The surface covered by the binder is a patch of helices and loops, rich in aromatic side chains with a few charged ones among them. It belongs to the Antitoxin SocA-like Panacea domain-containing protein of Ligilactobacillus salivarius, and the binder is a nanobody of 118 residues. All structures here are computed, and the outcomes come from predictions about the interface rather than from measured affinities.

Target sequence: MMEKFELQSPMAVANFIIGVAKKEDKPVTNLKLQKVLFFLQGYCLSEYDTPLINGNFSKWRYGPVEEEVYGDFKYYGPAPIENKSIYFNKEKIEFYSEEVNLPNEFKKILQEVISKMLDVETWELVNLTHYHSSWKDYKEQVLAQIVIHYTNEEIAACFNDCRLKLGV

Starting nanobody: QVQLVESGGGLVRPGGSLRLSCAASGSTSGLGDMGWYRQAPGKQRELVARISRGGGTFYADSVKGRFTISRDNAKNAVYLQMNSLKPEDTAVYYCNAGLKRSLGKYYWGQGTQVTVSS

Modelled complex:
């Protein structure tokens, strides 16, 4: 029995993933972060019939991308992300980061799921999305740079079809 | 296809300065962010600085205040002004470029050696 959880900002979930990656010494690039975000959304849609992330995933050349998260980490280029995205509040004269607001028991579940996804090689994660009809059927449009978003149904279907290879 | 060619590396004493240049050629109309990375012997390649097409910049903590990245969009070139150089800055410096809306595809130059030695 799992209680309902609130939608989380894309950046809060990204920071949570980066935190897990840092704690477990499993460096993550922006590319890998995007795939883990996508499959974590699919996990929640499949297991709880509820999205975790309050954001959209775009169909890009190398699979799903949450564009807000992409923008915050794009300056790393191909390098691993070293720090969470941190903002400065000028009025309070303090730094802050967006953090998930979830029950501790649910965070533990998500941490285990994230940890298993981080063990999958980045290009395997890319390939998992590319072989799935949710991306493959739109390849021509994606390469023509037409803006297309994944539906929640597509995200869940992709996750369910790939979960054995994700180890979850 | 994009080709990147670096220049400006060399030998310099601690406290000295060097300016690296990188010129992009080929299919450059889709270029996005460009940047500099470095790899010292026995270490992993690390980010030094990166700059967006619009001029937004990002620096590794180890080089902030000493290095300045800039770009010339008309020439498809990126530059790294390196001041107050330290022996720990010794590395091969690589130019890197990404494409607009293409996370995961990057182009690399062959690298230019920077040696900081007394």

Numbering runs sequentially along each chain and follows no antibody scheme. In the starting model, the target's stretch from Y75 to P78 meets the nanobody's framework, its CDR2 loop and part of CDR3. Other CDR3 residues reach the target's W60, Y62 and E67, and a helical region around L31. Each trial makes a substitution in the nanobody and is compared with the baseline, the best design up to that point.

## Trial 1: T57N

How would you rate T57N, in CDR2, as a change to binding?

Result: Neutral, most likely, according to the prediction. The binder's T57 only grazes the target's Y75, and asparagine does the same. Elsewhere, the binder's L103 loses its contact with the target's Q34, at no evident cost. Exchanging small polar residues at the edge of the interface seems to matter little, and the baseline keeps T57.

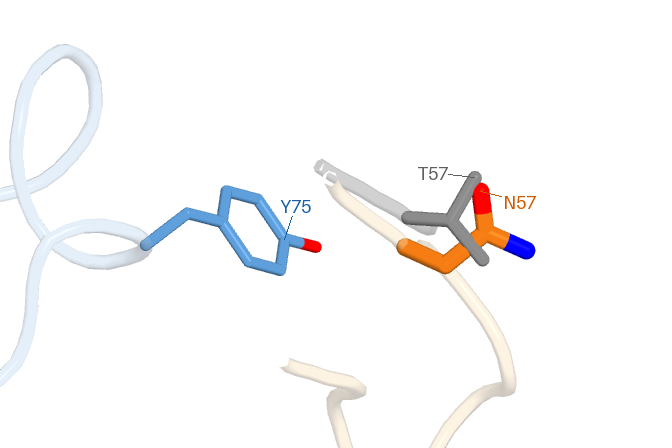
T57N beside the target's Y75, with the old side chain in gray, the new one in orange and target residues in blue. In every panel, a dashed line is a polar contact in that particular model; only those that persist from model to model count as bonds in the text.

## Trial 2: R50T

Would you label R50T, in CDR2, a gain, a loss or neutral for binding?

Result: A predicted gain. The binder's R50 lies against the target's Y75 and G77. Threonine gives up the G77 contact but still packs against Y75, and it adds a hydrogen bond to that residue's backbone. A short side chain with a hydroxyl may suit this spot better than a long, flexible one, and removing a positive charge near the target's K74 could also help. R50T joins the baseline.

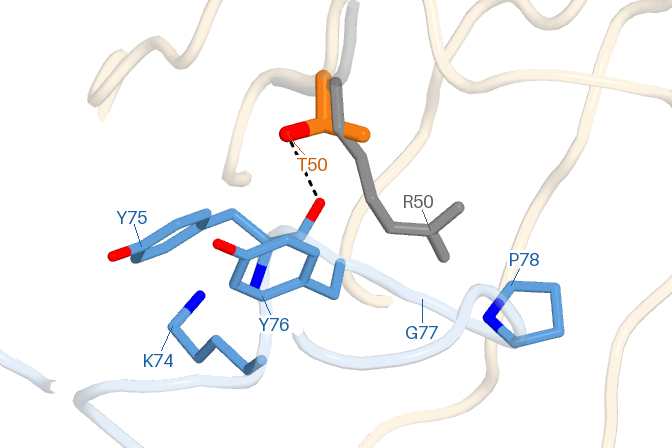
R50T with the target's K74, Y75, Y76, G77 and P78.

## Trial 3: R101Y

What does R101Y, in CDR3, do to the binder's recognition of the target?

Result: Recognition is predicted to suffer. The binder's R101 rests on the target's W60 and forms a salt bridge with its E67. Tyrosine keeps the W60 contact, reaches the target's Q145 and makes a backbone-to-backbone hydrogen bond with its R61. The salt bridge is gone, however, and the binder's L47 no longer packs against the target's Y76. The new contacts apparently cannot replace what arginine offers between an aromatic ring and an acid, so R101 stays.

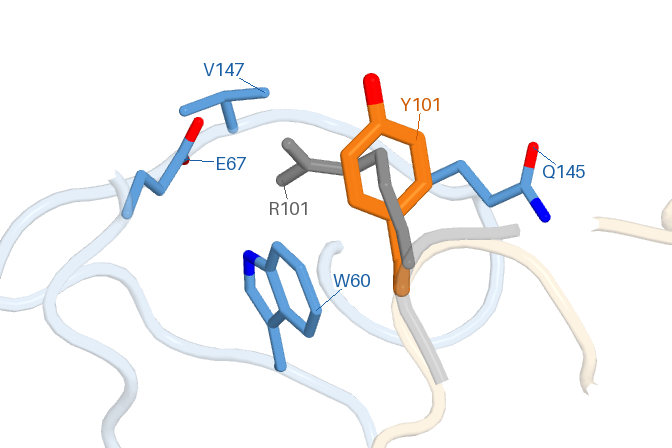
R101Y with the target's W60, E67, Q145 and V147.

## Trial 4: D33A

How does D33A, in CDR1, rate as a modification to binding?

Result: Very harmful, by the prediction. In the baseline, the binder's D33 forms a salt bridge with the target's K74. With alanine, the nanobody cannot be placed on the target with confidence, so there are no new contacts to trust. A methyl group cannot pair with lysine, which suggests that the charge pair helps hold the complex in position. D33 is retained.

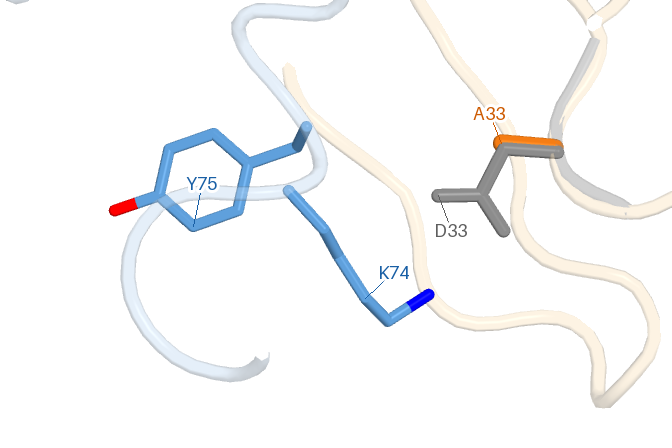
D33A, laid onto the earlier design's pose, with the target's K74 and Y75.

## Trial 5: G104F

Is G104F, in CDR3, a gain, a loss or neutral for binding?

Result: A large predicted loss. The binder's G104 makes only faint contact with the target's L31, Y62 and W123. Those hydrophobic neighbours might seem to invite a phenyl ring, yet the variant yields no reliable binding arrangement. There may be too little room, or the loop may need a backbone shape that glycine adopts more easily than other residues. The baseline keeps G104.

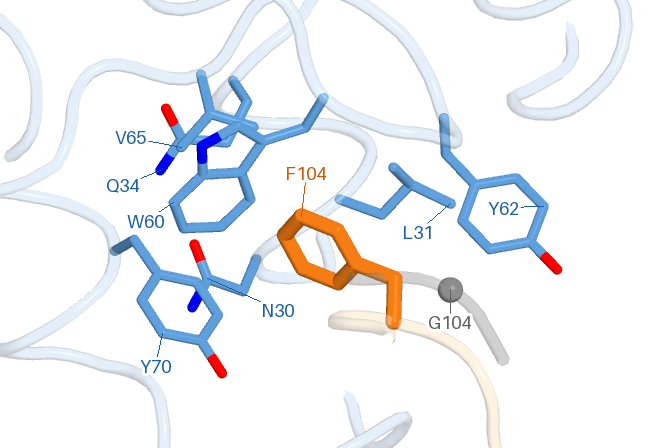
G104F with the target's N30, L31, Q34, W60, Y62, V65 and Y70.

## Trial 6: Y106R

How is recognition of the target affected by Y106R, in CDR3?

Result: Predicted recognition suffers badly. The binder's Y106 packs against the target's G77 and P78 and makes a hydrogen bond to the G77 backbone. With arginine, the model settles on no dependable placement. Glycine and proline offer a compact surface well suited to a flat ring, and a flexible, charged side chain probably covers it poorly. Y106 stays.

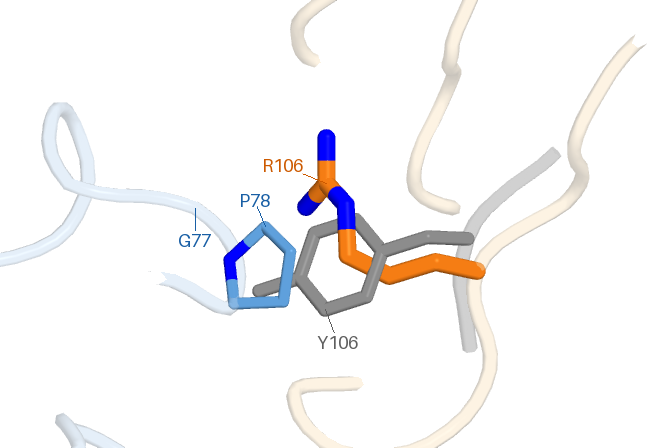
Y106R with the target's G77 and P78.

## Trial 7: Y106D

What rating would you give Y106D for its effect on binding?

Result: Very harmful, the prediction says. The tyrosine's packing and hydrogen bond at the target's G77 and P78 give way to an uncertain complex. Aspartate is short and costly to remove from water, and the target's nearby K74 does not appear to compensate. Since both charges fare poorly here, the loss of tyrosine is a likelier cause than the sign of the charge. The baseline is unchanged.

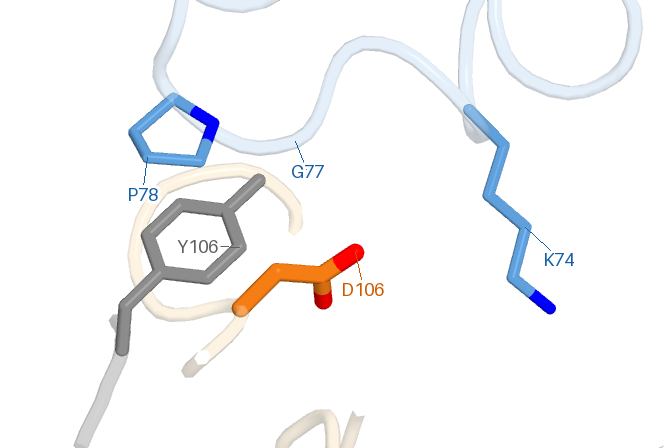
Y106D with the target's K74, G77 and P78.

## Trial 8: S102N

Which label fits the effect of S102N, in CDR3, on binding: gain, loss or neutral?

Result: Gain, as computed. The binder's S102 merely brushes the target's W60, R61 and Y62, whereas asparagine packs against Y62. The neighbouring binder residue, L103, loses its contact with the target's W60, but the design still comes out ahead. A somewhat longer polar side chain seems to reach target surface that serine leaves unused. S102N is carried forward alongside R50T.

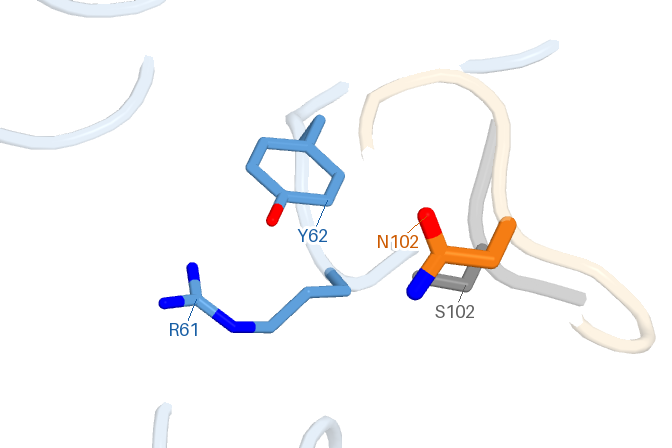
S102N with the target's R61 and Y62.

## Trial 9: T50N

Can you tell what T50N, in CDR2, does to recognition of the target?

Result: Recognition is expected to suffer greatly. Asparagine still packs against the target's Y75, but it lacks the hydrogen bond that threonine makes to that residue's backbone. The binder's F58 also loses its contact with the target's Y76. Being small and polar is apparently not enough here. Neither arginine nor asparagine makes the backbone bond, which points to the particular reach and shape of threonine. T50 stays.

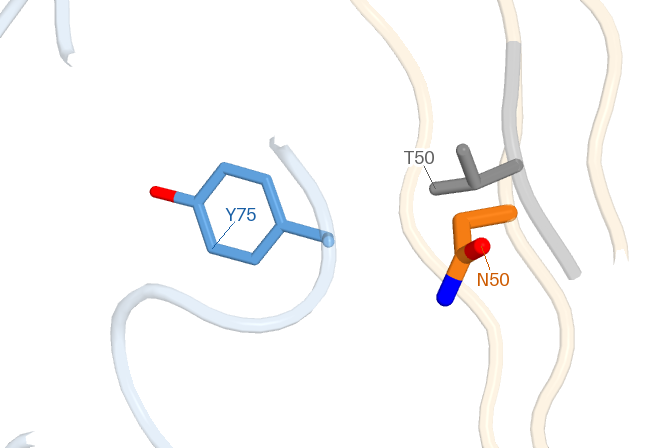
T50N beside the target's Y75.

## Trial 10: R101F

How would you rate R101F, in CDR3, as a change to binding?

Result: Most likely very harmful, on the computed comparison. In this baseline's model, the binder's R101 packs against the target's W60 but shows no salt bridge, and phenylalanine packs against W60 too. The contacts therefore do not explain the drop. Attraction to the target's nearby E67 may still matter, since both uncharged rings tried here fall short of arginine. R101 is kept.

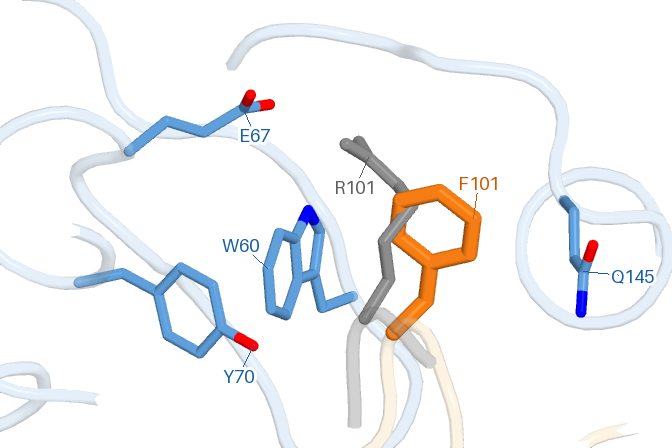
R101F with the target's W60, E67, Y70 and Q145.

## Trial 11: Y106L

Would you call Y106L, in CDR3, a gain, a loss or neutral for binding?

Result: A large loss in predicted binding. Tyrosine's contacts with the target's G77 and P78 are replaced by a complex too uncertain to interpret. Leucine is hydrophobic and uncharged, but it has neither a flat ring nor a hydroxyl. This suggests that the site needs more than a nonpolar filler, and the baseline keeps Y106.

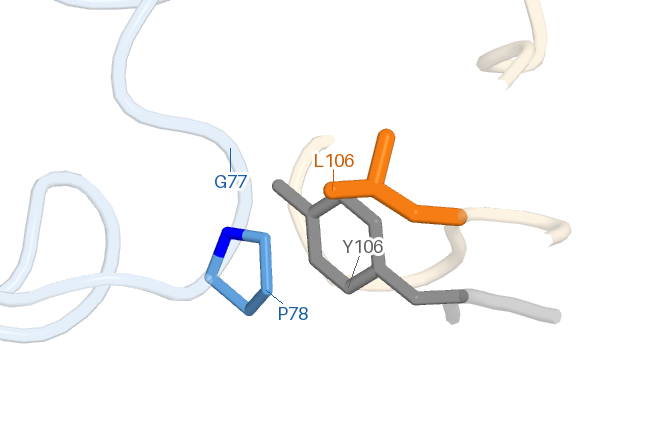
Y106L with the target's G77 and P78.

## Trial 12: Y106I

How well does the binder recognise the target after Y106I?

Result: Much less well, in the prediction. Isoleucine gives no trustworthy pose where tyrosine lies against the target's G77 and P78. It branches closer to the backbone than leucine does, but rearranging the same nonpolar atoms seems to restore nothing that tyrosine supplies. Y106 remains.

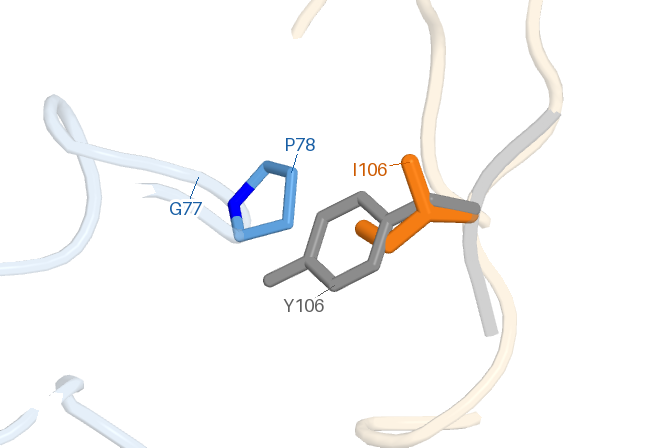
Y106I, laid onto the earlier design's pose, with the target's G77 and P78.

## Trial 13: D33W

How does D33W, in CDR1, rate as a modification to binding?

Result: Very harmful, as modelled. Tryptophan removes the acid that pairs with the target's K74, and the nanobody's position becomes uncertain. An aromatic ring can interact favorably with lysine, but there is no sign of that here. With both tiny alanine and bulky tryptophan faring so poorly, the missing negative charge is the simplest shared explanation. D33 stays.

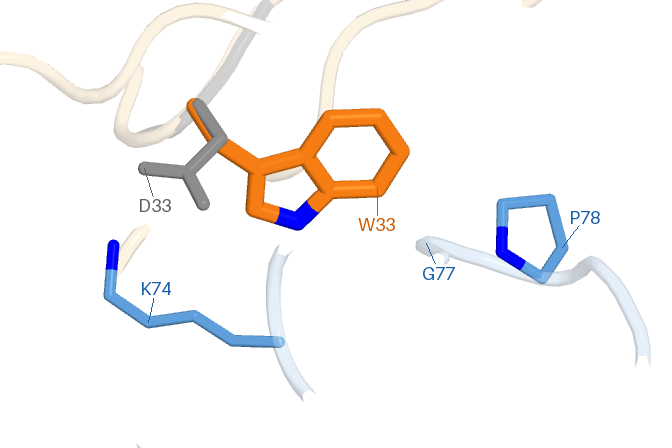
D33W, laid onto the earlier design's pose, with the target's K74, G77 and P78.

## Trial 14: Y106R

With S102N now in the baseline, is Y106R a gain, a loss or neutral for binding?

Result: A large predicted loss, as before. The binder's Y106 still packs against the target's G77 and P78 and bonds to the G77 backbone, while arginine again leaves the complex poorly defined. The improvement at position 102 does not seem to make the tyrosine any more dispensable, and the baseline stands.

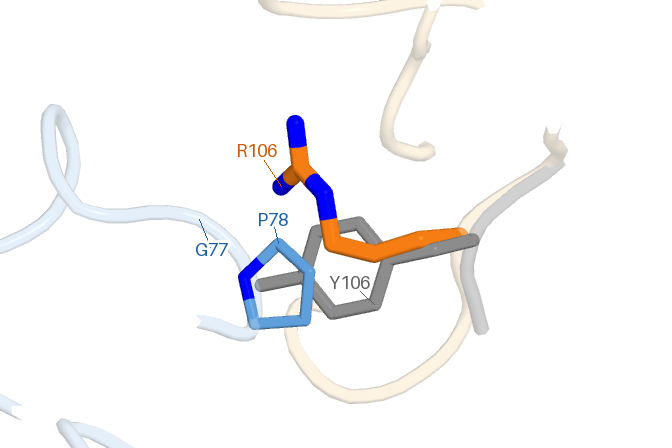
Y106R, laid onto the earlier design's pose, with the target's G77 and P78.

## Trial 15: Y106A

What is the effect of Y106A on recognition of the target?

Result: Computed recognition falls sharply. Alanine removes the ring and hydroxyl that face the target's G77 and P78, and no convincing pose emerges. Because it adds neither bulk nor charge, it is the clearest sign that tyrosine contributes something of its own. Whether the ring or the hydroxyl matters more is unresolved, since every replacement lacks both. Y106 is retained.

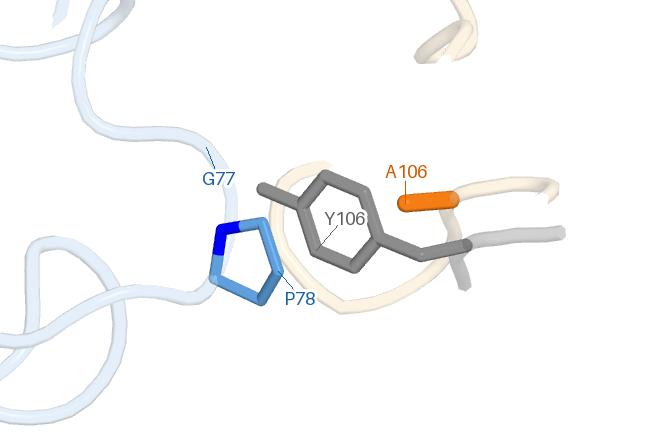
Y106A with the target's G77 and P78.

## Trial 16: G104F

How would you rate G104F for binding on the baseline that carries S102N?

Result: Very harmful, by this prediction too. This time the model places phenylalanine against the target's L31 and Y62, which glycine scarcely reaches, so the contacts alone do not account for the outcome. The ring may gain that packing at the price of crowding or a strained CDR3 loop. More contact need not mean a better fit, and G104 stays.

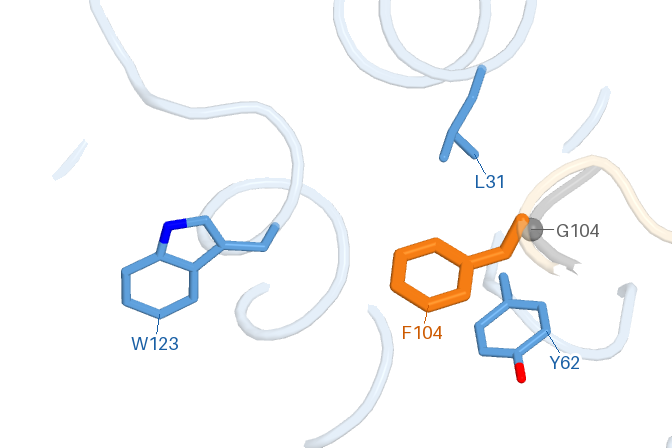
G104F with the target's L31, Y62 and W123.

## Trial 17: N102E

Would you label N102E, in CDR3, a gain, a loss or neutral for binding?

Result: A predicted gain. The binder's N102 packs against the target's Y62, while glutamate instead forms a salt bridge with the target's R61. Next door, the binder's L103 regains contact with the target's Q34 and W60. The longer, acidic side chain probably helps by pairing with the arginine, and it may also let the loop sit more snugly. N102E enters the baseline.

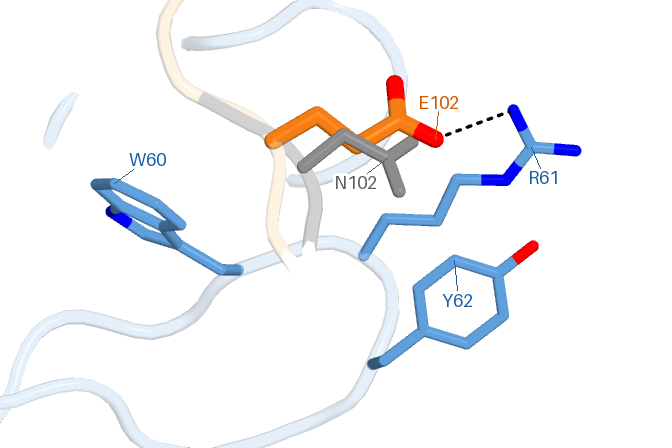
N102E with the target's W60, R61 and Y62.

## What the predictions favor

The best design overall carries R50T+S102E relative to the start, with position 102 changed by way of asparagine. It is predicted to be far better than the starting nanobody, and its interface is modelled with confidence.

Final nanobody: QVQLVESGGGLVRPGGSLRLSCAASGSTSGLGDMGWYRQAPGKQRELVATISRGGGTFYADSVKGRFTISRDNAKNAVYLQMNSLKPEDTAVYYCNAGLKRELGKYYWGQGTQVTVSS

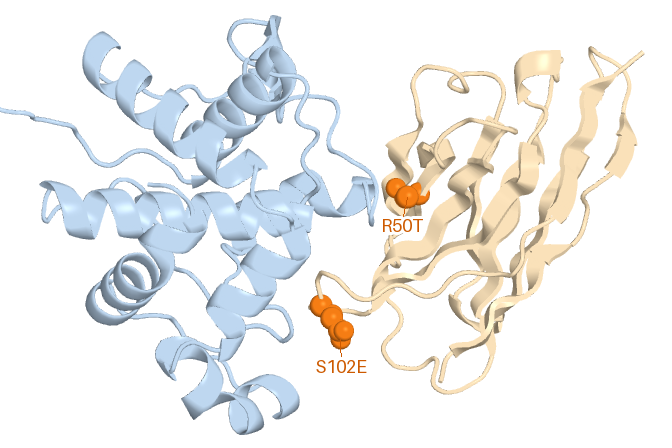
The whole final complex, with the target in pale blue, the binder in pale orange and the side chains that differ from the start as orange spheres.

The predictions favor a binder that complements this target's charges: aspartate at 33 for the target's K74, arginine at 101 for its E67 and W60, and glutamate at 102 for its R61. They also favor hydrogen bonds to the target's backbone, from threonine at 50 to Y75 and from tyrosine at 106 to G77, with the tyrosine also covering P78. Position 104 does better as glycine than as phenylalanine, while 57 accepts either threonine or asparagine.

Other contacts in the final model involve binder positions that no trial varies, so their preferences remain open. The binder's Y37, L47, F58 and W108 line the target's stretch from Y75 to P78, and its K105 lies against the target's Y62. The binder's L103 nestles among the target's N30, L31, Q34, W60 and Y70.

The changes to avoid, by these predictions, are removing the acid at 33, putting arginine or asparagine at 50, trading the arginine at 101 for an aromatic ring, adding a bulky ring at 104, and replacing the tyrosine at 106 with a charged or aliphatic residue. Although the target surface is rich in aromatics, the computed gains come from well-placed polar side chains, and every added ring lowers predicted binding.